The target was the UPF0301 protein EFL95_06340 from Actinomycetes, or possibly one domain of it: MEPVAGSLLVAAPTLADPNFARTIVLLLDAGNDGALGVVLNRPTELAVSSVLEPWAEVVSGPDVLFQGGPVETDSALAVADVAESWAEGEEPVGWRRVFASTGLVDLDAPVELLAPAFSSLRIFAGYAGWSAGQLEDEIAEGAWYVVPAEAGDPFLDDPSGLWSTVLRRQGGQLAMLATMPAEPGLN

The starting binder was a nanobody (VHH): EVQLVESGGGVVQPGGSLRLSCAASGFPLIFRSMHWVRQAPGKGPEWVSSIQGFDGDTLYADSVKGRFTISRDNSKNTLYLQMNSLRPEDTALYYCARTKYIGFSRGRDPGSFAYSSQGTLVTVSS

This is the structural model for those sequences.
């Protein structure tokens, strides 16, 4: 599968980089100039209310920032799911579609203007970035599996099972990888 | 460290052209909305133009629409403002700025942007 916006990157079991081991990355942009994504399954202990207080009542639980990746970790971006009435129609103000009903959020806009359109919202500290050709090389080397995202993947209350769930829903050899322990010698 | 460095200002006659550059370092500018803002002597800051993060959609103030073109070169991490058909009222100190958050922003409030402290001076006079 070609990596495009709305794809998931599934870290292969052999990927040991602490930034990405056992992660699921949602691609928000991917093209000839490089790619950008956010790690979906690394919640932090930093409350949204302590950093982005107006958004604290709007985010999907848990109400913490998620570690989106190692780049620009002192800044934020957000994704939101919109109600089905918006999924095939006009984009709400301050929201731009990435795939299906999931899109990017203009965090500079007043929360009360945007929030009524959102059914789910997640805020990330930092992001994962790839330069031109880099992601394609890493995929060819077997570091990432590329699979379709499903609605709800970014917004789980407890994302700790997401890596295994995404693999299992693919079937075949990928589903078999999901049954392997993260550290076989320790489990 | 995030840095924005403007250049390309100068003195030009009415009807002339200038191209401003803004070299960015410390972040890939393609993933942020980027802005040009100008401040004429004795006036408050005025939003001029934006290019949106990701899709590169462009926005212009009515006063410059059709005369100015914002663009970016991702390989050089540099933002540009091509200014044609310059008028005396375009005389100002020009700044580039980025949004506070990663991604896109359709906000046009100069007070909400992050700036370089220097800018580049454009003077349009006979």
């Amino acid at each position: 599968m070609e990596p495009v916006a709305g794809s998931l990157l599934v870290a292969a079991p052999t990927l040991a980089d602490p930034n990405f081991a056992r992660t699921i990355v949602l691609l928000l942009d991917a093209g000839n100039d490089g790619a950008l994504g956010v790690v979906l399954n690394r919640p932090t202990e930093l409350a949204v209310s302590s950093v982005l207080e107006p958004w604290a009542e709007v985010v999907s639980g848990p109400d913490v920032l998620f570690q989106g990746g190692p780049v620009e970790t002192d800044s934020a971006l957000a994704v939101a799911d919109v109600a089905e009435s918006w999924a095939e129609g006009e984009e709400p103000v301050g929201w731009r579609r990435v795939f299906a009903s999931t899109g990017l959020v203009d965090l500079d806009a007043p929360v009360e203007l945007l929030a009524p359109a959102f059914s789910s919202l997640r805020i990330f500290a930092g992001y994962a970035g790839w330069s031109a050709g880099q992601l394609e090389d890493e995929i060819a080397e077997g570091a990432w599996y590329v699979v379709p995202a499903e609605a709800g993947d970014p917004f789980l209350d407890d994302p700790s099972g997401l890596w295994s769930t995404v693999l299992r829903r693919q079937g075949g050899q990928l589903a078999m990888l999901a049954t392997m322990p993260a550290e076989p010698g320790l489990n | 460290e995030v840095q924005l460095v403007e250049s390309g200002g100068g003195v030009v006659q009415p009807g002339g052209s200038l191209r401003l550059s803004c070299a960015a370092s410390g972040f890939p500018l393609i993933f942020r909305s980027m802005h040009w803002v100008r401040q004429a002597p004795g006036k408050g800051p005025e939003w001029v133009s934006s290019i949106q993060g990701f899709d590169g959609d462009t926005l212009y103030a009515d006063s410059v629409k059709g005369r100015f073109t914002i663009s970016r070169d991702n390989s050089k991490n540099t933002l540009y403002l091509q200014m044609n058909s310059l008028r005396p009222e375009d005389t100002a100190l020009y700044y580039c700025a980025r949004t506070k958050y990663i991604g896109f922003s359709r906000g046009r409030d100069p007070g909400s942007f992050a700036y370089s402290s220097q800018g580049t001076l454009v003077t349009v006079s006979s």

The site combined hydrophobic strand residues, including Leu36, Leu77 and Leu104, with the acidic Asp29, Glu72, Asp106 and Asp108 and the basic Arg96. Binder Phe31 and Phe54 rested against target Asp29 and Leu36, binder Arg32 and Arg98 paired with target Glu72, and binder Asp55 paired with target Arg96. The nanobody's long CDR3 loop lay along target residues 75 to 77 and 104 to 108. Numbering here is sequential along each chain and follows no antibody scheme. All structures and effects below came from computational prediction, and none was measured.

Replacing binder tyrosine 101 with glutamate sharply decreased predicted affinity relative to the start, which was the initial running best. The tyrosine had lain against target Leu52, Leu107 and Asp108, and the variant could not be placed reliably. A carboxylate was probably a poor neighbour for leucines and an aspartate, bringing both a desolvation cost and charge repulsion.

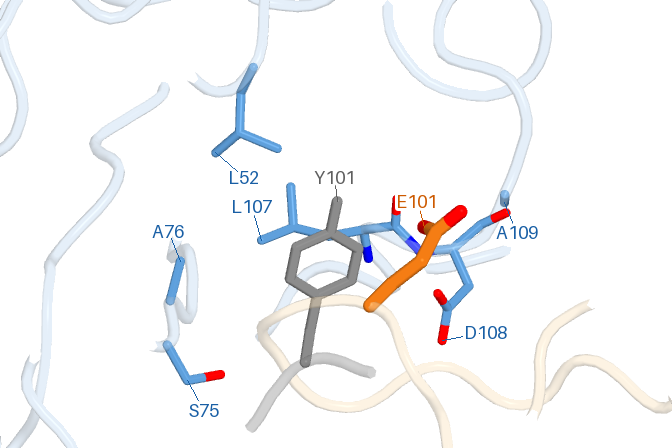
Tyrosine 101 to glutamate, laid onto the earlier design's pose, with the old side chain gray, the new one orange, and target residues including Leu52, Leu107 and Asp108 blue. In every panel, a dashed line is a polar contact in that particular model; the discussion ignores those that don't recur across predictions.

Changing phenylalanine 31 to leucine also caused a large decrease in predicted affinity. The ring had covered target Asp29 and Leu36, and no dependable binding mode emerged without it. Leucine is hydrophobic too, so the loss suggested that size or flatness mattered here.

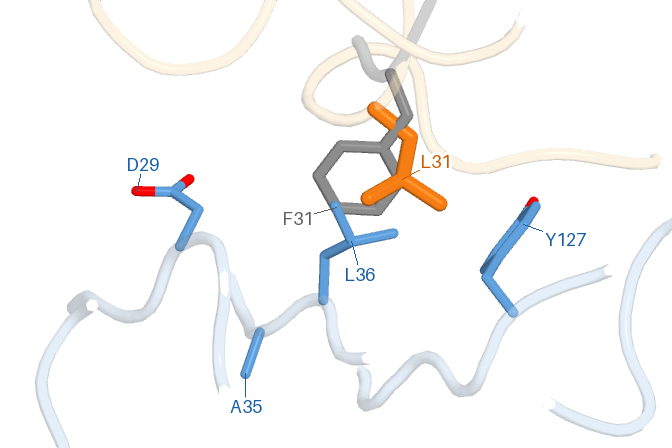
Phenylalanine 31 to leucine, beside target Asp29, Ala35, Leu36 and Tyr127.

With phenylalanine 31 to leucine and lysine 100 to glutamine together, predicted affinity again fell steeply, and the complex was uncertain. Binder Lys100 had hydrogen bonded to target Ser75 through the backbone, which glutamine could in principle also do. Since the leucine alone had been so damaging, this showed only that glutamine did not rescue it.

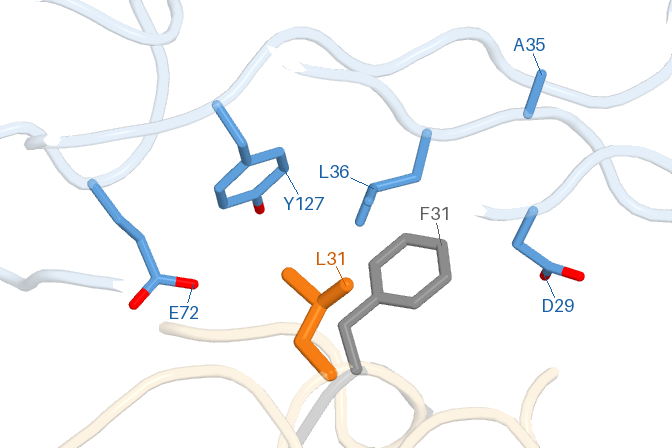
Phenylalanine 31 to leucine, with target Asp29, Leu36 and Glu72.

Predicted affinity decreased greatly on changing tyrosine 101 to leucine. Leucine might have seemed a natural partner for target Leu52 and Leu107, but the nanobody no longer had a convincing placement. Hydrophobicity alone apparently could not substitute for the tyrosine in this background, perhaps because the position also bordered target Asp108.

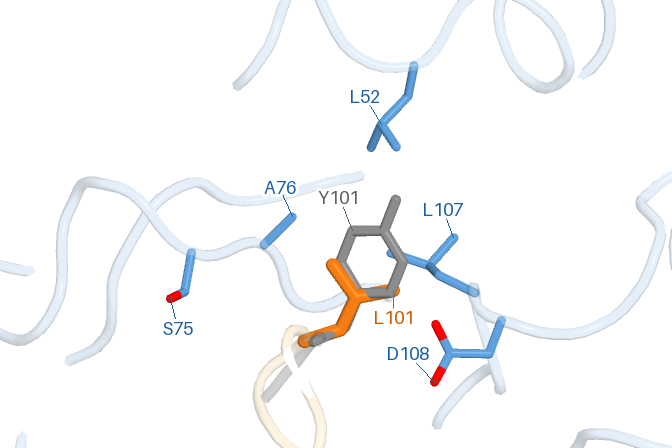
Tyrosine 101 to leucine, near target Leu52, Leu107 and Asp108.

The replacement of arginine 32 with lysine markedly decreased predicted affinity. The arginine had formed a salt bridge with target Glu72 and a hydrogen bond to Ser75, whereas the variant gave no trustworthy structure. Lysine kept the charge, but its amine probably could not span those partners as the broad guanidinium group had.

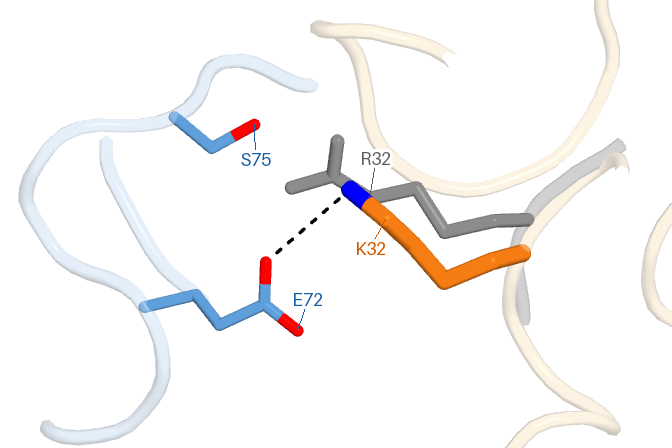
Arginine 32 to lysine, with target Glu72 and Ser75.

Changing phenylalanine 31 to tyrosine produced a large increase in predicted affinity, and this variant became the running best. The ring still sat against target Asp29 and Leu36, and the residue now hydrogen bonded to Asp29 as well. The added hydroxyl likely gave the carboxylate a polar partner at no cost in packing.

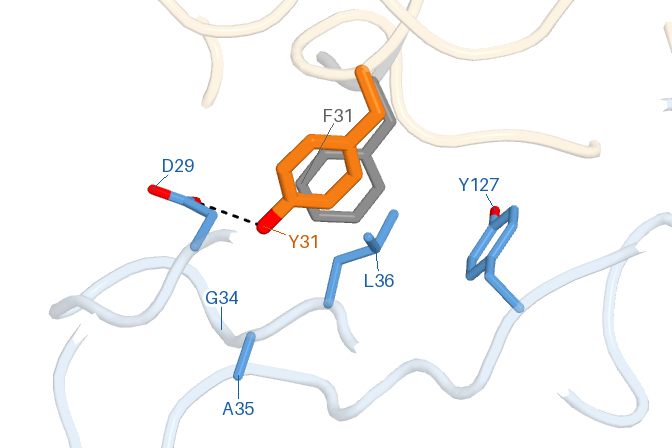
Phenylalanine 31 to tyrosine, beside target Asp29, Gly34, Ala35 and Leu36.

On the Tyr31 background, arginine 32 to asparagine decreased predicted affinity. The short, neutral side chain lost the links to target Glu72 and Ser75 and found no lasting substitute. Elsewhere, binder Ile102 came against Glu72, while binder Phe54 lost contact with target Leu36. Taken with the lysine result, this suggested that arginine's reach and hydrogen bonding geometry mattered along with its charge.

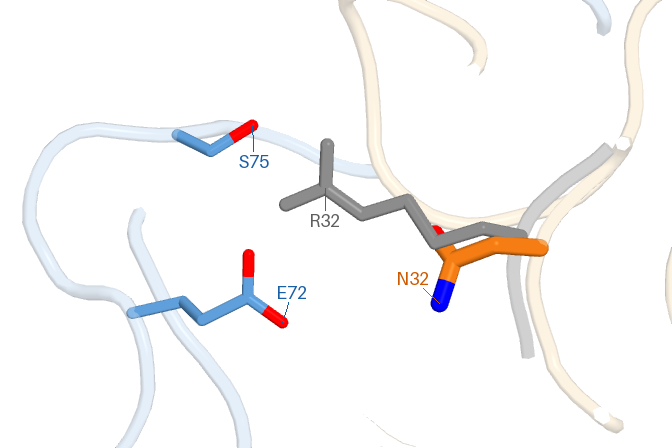
Arginine 32 to asparagine, with target Glu72 and Ser75.

A variant combining proline 28 to asparagine with tyrosine 101 to threonine left predicted affinity about the same and was not kept. Position 28 only grazed target Glu72 and Tyr127 with either residue. Thr101 still touched target Leu107 but gave up Leu52 and Asp108. An aromatic ring at 101 was therefore not indispensable, although it remained unclear whether the tolerance came from threonine itself, from Asn28 or from having Tyr31 in place.

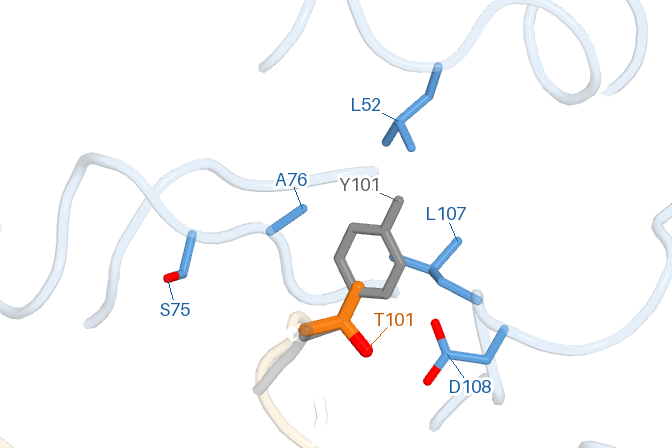
Tyrosine 101 to threonine, near target Leu52, Leu107 and Asp108.

Pairing tyrosine 31 to isoleucine with tyrosine 101 to glycine decreased predicted affinity severely. This removed the ring and hydroxyl facing target Asp29 and Leu36, along with the whole side chain facing Leu52, Leu107 and Asp108. No reliable complex resulted. The earlier leucine at 31 made isoleucine a plausible cause, but the lost packing and extra flexibility of glycine could also have contributed.

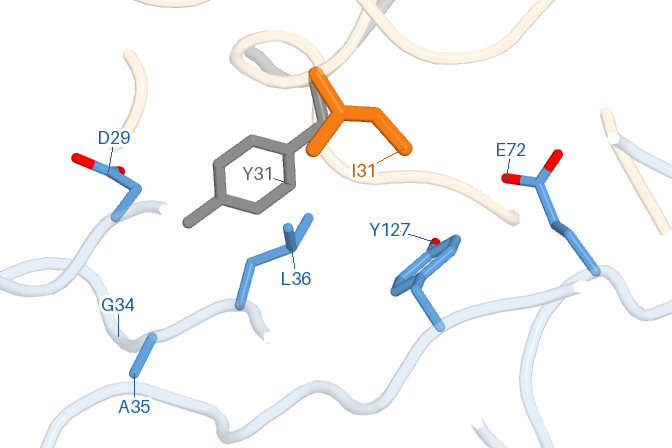
Tyrosine 31 to isoleucine, with target Asp29, Leu36 and Tyr127.

When glycine 107 was changed to serine, predicted affinity increased, and Ser107 joined Tyr31 in the running best. The glycine had made no consistent contact, and the serine only brushed target Asp108, but binder Thr99 gained a hydrogen bond to that aspartate. The benefit may thus have been indirect, with the less flexible serine holding CDR3 in a suitable shape.

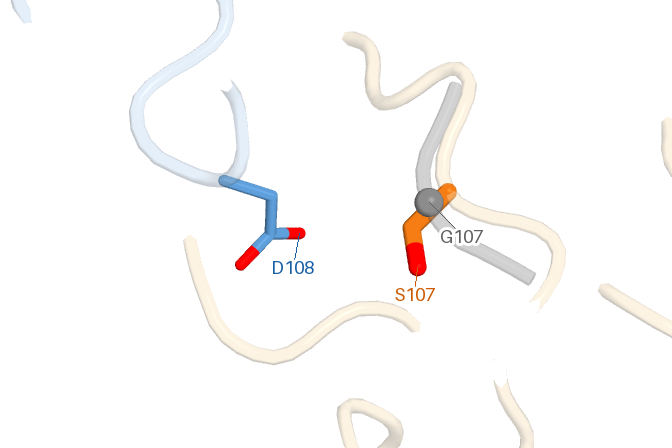
Glycine 107 to serine, beside target Asp108.

Lysine 100 to arginine, made together with isoleucine 102 to methionine, decreased predicted affinity. The backbone hydrogen bonds to target Ser75 and Ala76 survived. Met102 still reached target Leu77 and Tyr127 but lacked isoleucine's packing against Ser75 and Ala76. A flexible, unbranched chain may have fitted less snugly, though its effect could not be separated from that of Arg100.

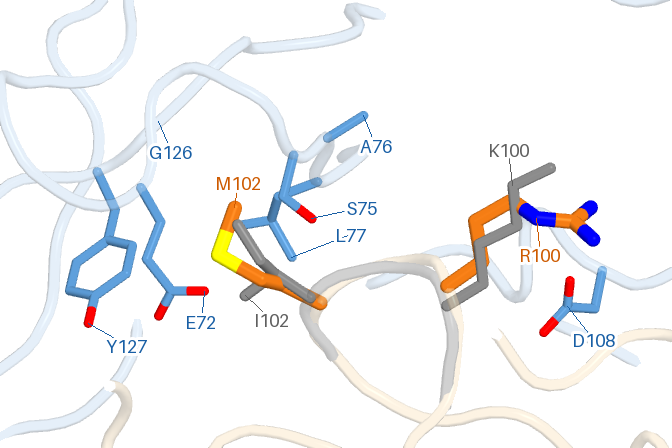
Isoleucine 102 to methionine and lysine 100 to arginine, with target Ser75, Ala76, Leu77 and Tyr127.

Predicted affinity was essentially unchanged by phenylalanine 27 to tyrosine, so the running best stood. Either ring made only glancing contact with target Glu72. Unlike at position 31, the extra hydroxyl gained no hydrogen bond to the target.

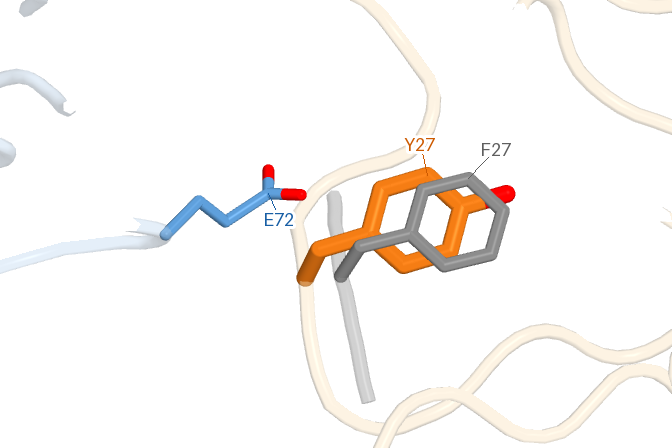
Phenylalanine 27 to tyrosine, near target Glu72.

Changing glutamine 52 to alanine likewise made little difference to predicted affinity and was not carried forward. Both residues sat at the fringe of target Arg96, so the glutamine side chain seemed to contribute little in this design.

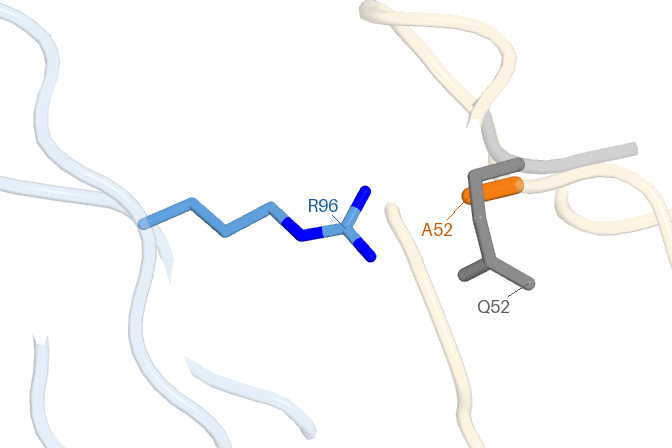
Glutamine 52 to alanine, near target Arg96.

The combination of tyrosine 31 to lysine and glutamine 52 to glutamate brought a large decrease in predicted affinity. Yet Lys31 formed a salt bridge with target Asp29 and still touched Leu36, while Glu52 paired with target Arg96. Binder Tyr101 also gained contact with target Ala76, and binder Phe54 lost contact with target Leu28. Salt bridges often barely repay the cost of desolvating their charges, and these probably could not make up for the missing ring, although neither replacement was tested alone.

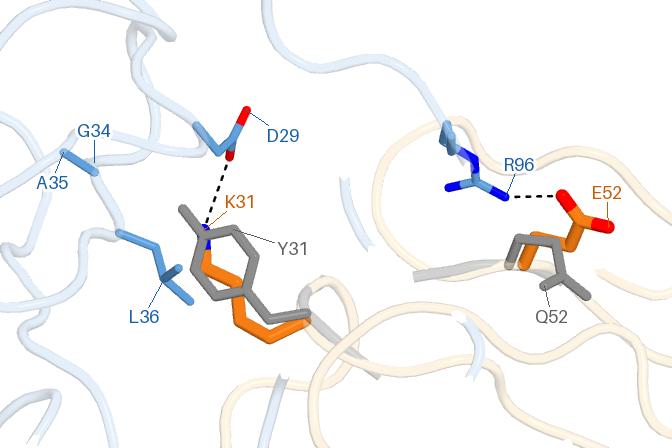
Tyrosine 31 to lysine and glutamine 52 to glutamate, with target Asp29, Leu36 and Arg96.

With glycine 53 to glutamine and serine 105 to arginine, predicted affinity dropped far below the running best. Gly53 had made a backbone hydrogen bond to target Arg96, and Ser105 had nestled against target Asp108 and hydrogen bonded to it. The variant's binding mode was too uncertain to interpret. Both replacements put bulky side chains where small ones had approached the target closely, so crowding at either could have outweighed any attraction between the new arginine and Asp108.

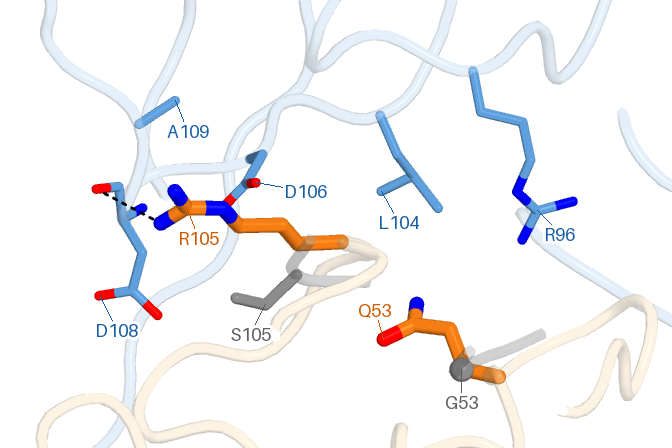
Serine 105 to arginine and glycine 53 to glutamine, with target Arg96, Asp106 and Asp108.

Shortening isoleucine 102 to valine held predicted affinity roughly level, and isoleucine stayed. Valine preserved the main-chain hydrogen bond with target Ala76 and the packing against Leu77 and Tyr127, though not the packing against Ser75 and Ala76. Binder Phe54 also lost target Leu36, and binder Lys100 lost its bond to Ser75. Methionine had shed the same packing at 102, so that loss alone was unlikely to explain the earlier decrease.

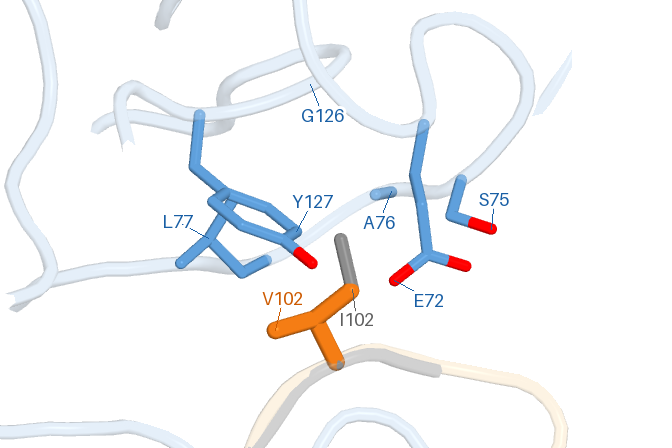
Isoleucine 102 to valine, among target Ser75, Ala76, Leu77 and Tyr127.

Isoleucine 30 to arginine plus tyrosine 101 to histidine gave no appreciable change in predicted affinity, and the pair was not adopted. Where Ile30 had hardly reached target Asp29, Arg30 formed salt bridges with Asp29 and Asp33. His101 kept target Leu107 but lost Leu52 and Asp108, and the backbone bond from binder Lys100 to target Ser75 disappeared. A gain and a loss may have cancelled, or both replacements may have mattered little.

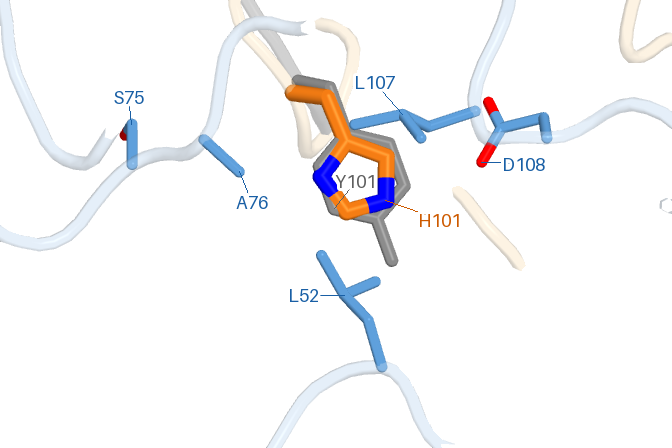
Tyrosine 101 to histidine, near target Leu52, Leu107 and Asp108.

Isoleucine 30 to arginine plus alanine 114 to aspartate increased predicted affinity, and both entered the running best. Arg30 paired with target Asp29, and binder Ser107 settled more closely against target Asp108. Position 114 had no persistent contact with the target before or after. The new salt bridge was the most visible explanation, but an indirect effect of Asp114 on CDR3 was also possible, so the credit belonged to the pair.

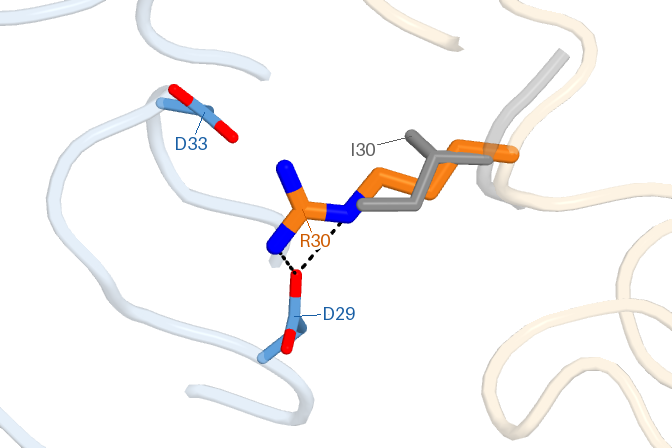
Isoleucine 30 to arginine, with target Asp29 and Asp33.

That variant was the best overall, carrying Arg30, Tyr31, Ser107 and Asp114: EVQLVESGGGVVQPGGSLRLSCAASGFPLRYRSMHWVRQAPGKGPEWVSSIQGFDGDTLYADSVKGRFTISRDNSKNTLYLQMNSLRPEDTALYYCARTKYIGFSRSRDPGSFDYSSQGTLVTVSS

Its predicted affinity was far above that of the start, and its interface was modelled with confidence. In this complex, target Arg96 was held by salt bridges from binder Asp55 and Asp57 and a hydrogen bond from binder Gln52.

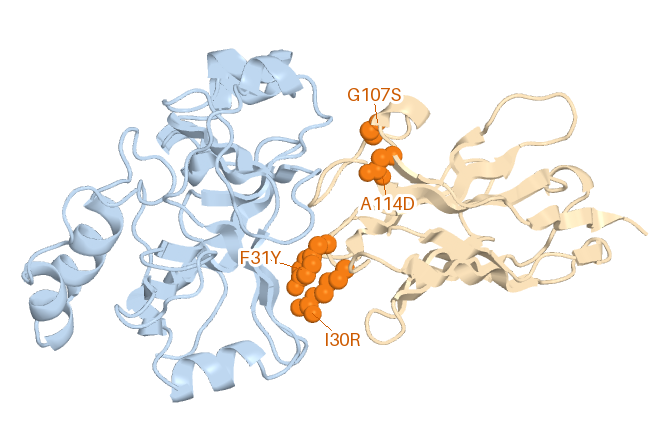
The whole final complex, with the target pale blue, the binder pale orange and the side chains that differ from the start as orange spheres.

Overall, the predictions favored a binder that covered the target's hydrophobic strand residues while supplying partners for the nearby acids. The clearest preferences were tyrosine at binder position 31, against target Asp29 and Leu36, and arginine at 32, reaching target Glu72 and Ser75. Serine was preferred to glycine at 107, and arginine at 30 helped when paired with aspartate at 114. Position 102 accepted either of the branched residues isoleucine and valine against target Leu77 and Tyr127. Tyrosine made the broadest contact at 101, though threonine and histidine were tolerated in paired replacements. Binder Phe54, Phe104, Arg98 and the aspartates around target Arg96 also carried the modelled interface but were never varied.

The predictions weighed against aliphatic residues or lysine at 31, lysine or asparagine at 32, glutamate or leucine at 101 in the starting background, Arg100 combined with Met102, and added bulk at 53 and 105 together. They favored polar contacts added on top of existing packing over salt bridges gained at its expense.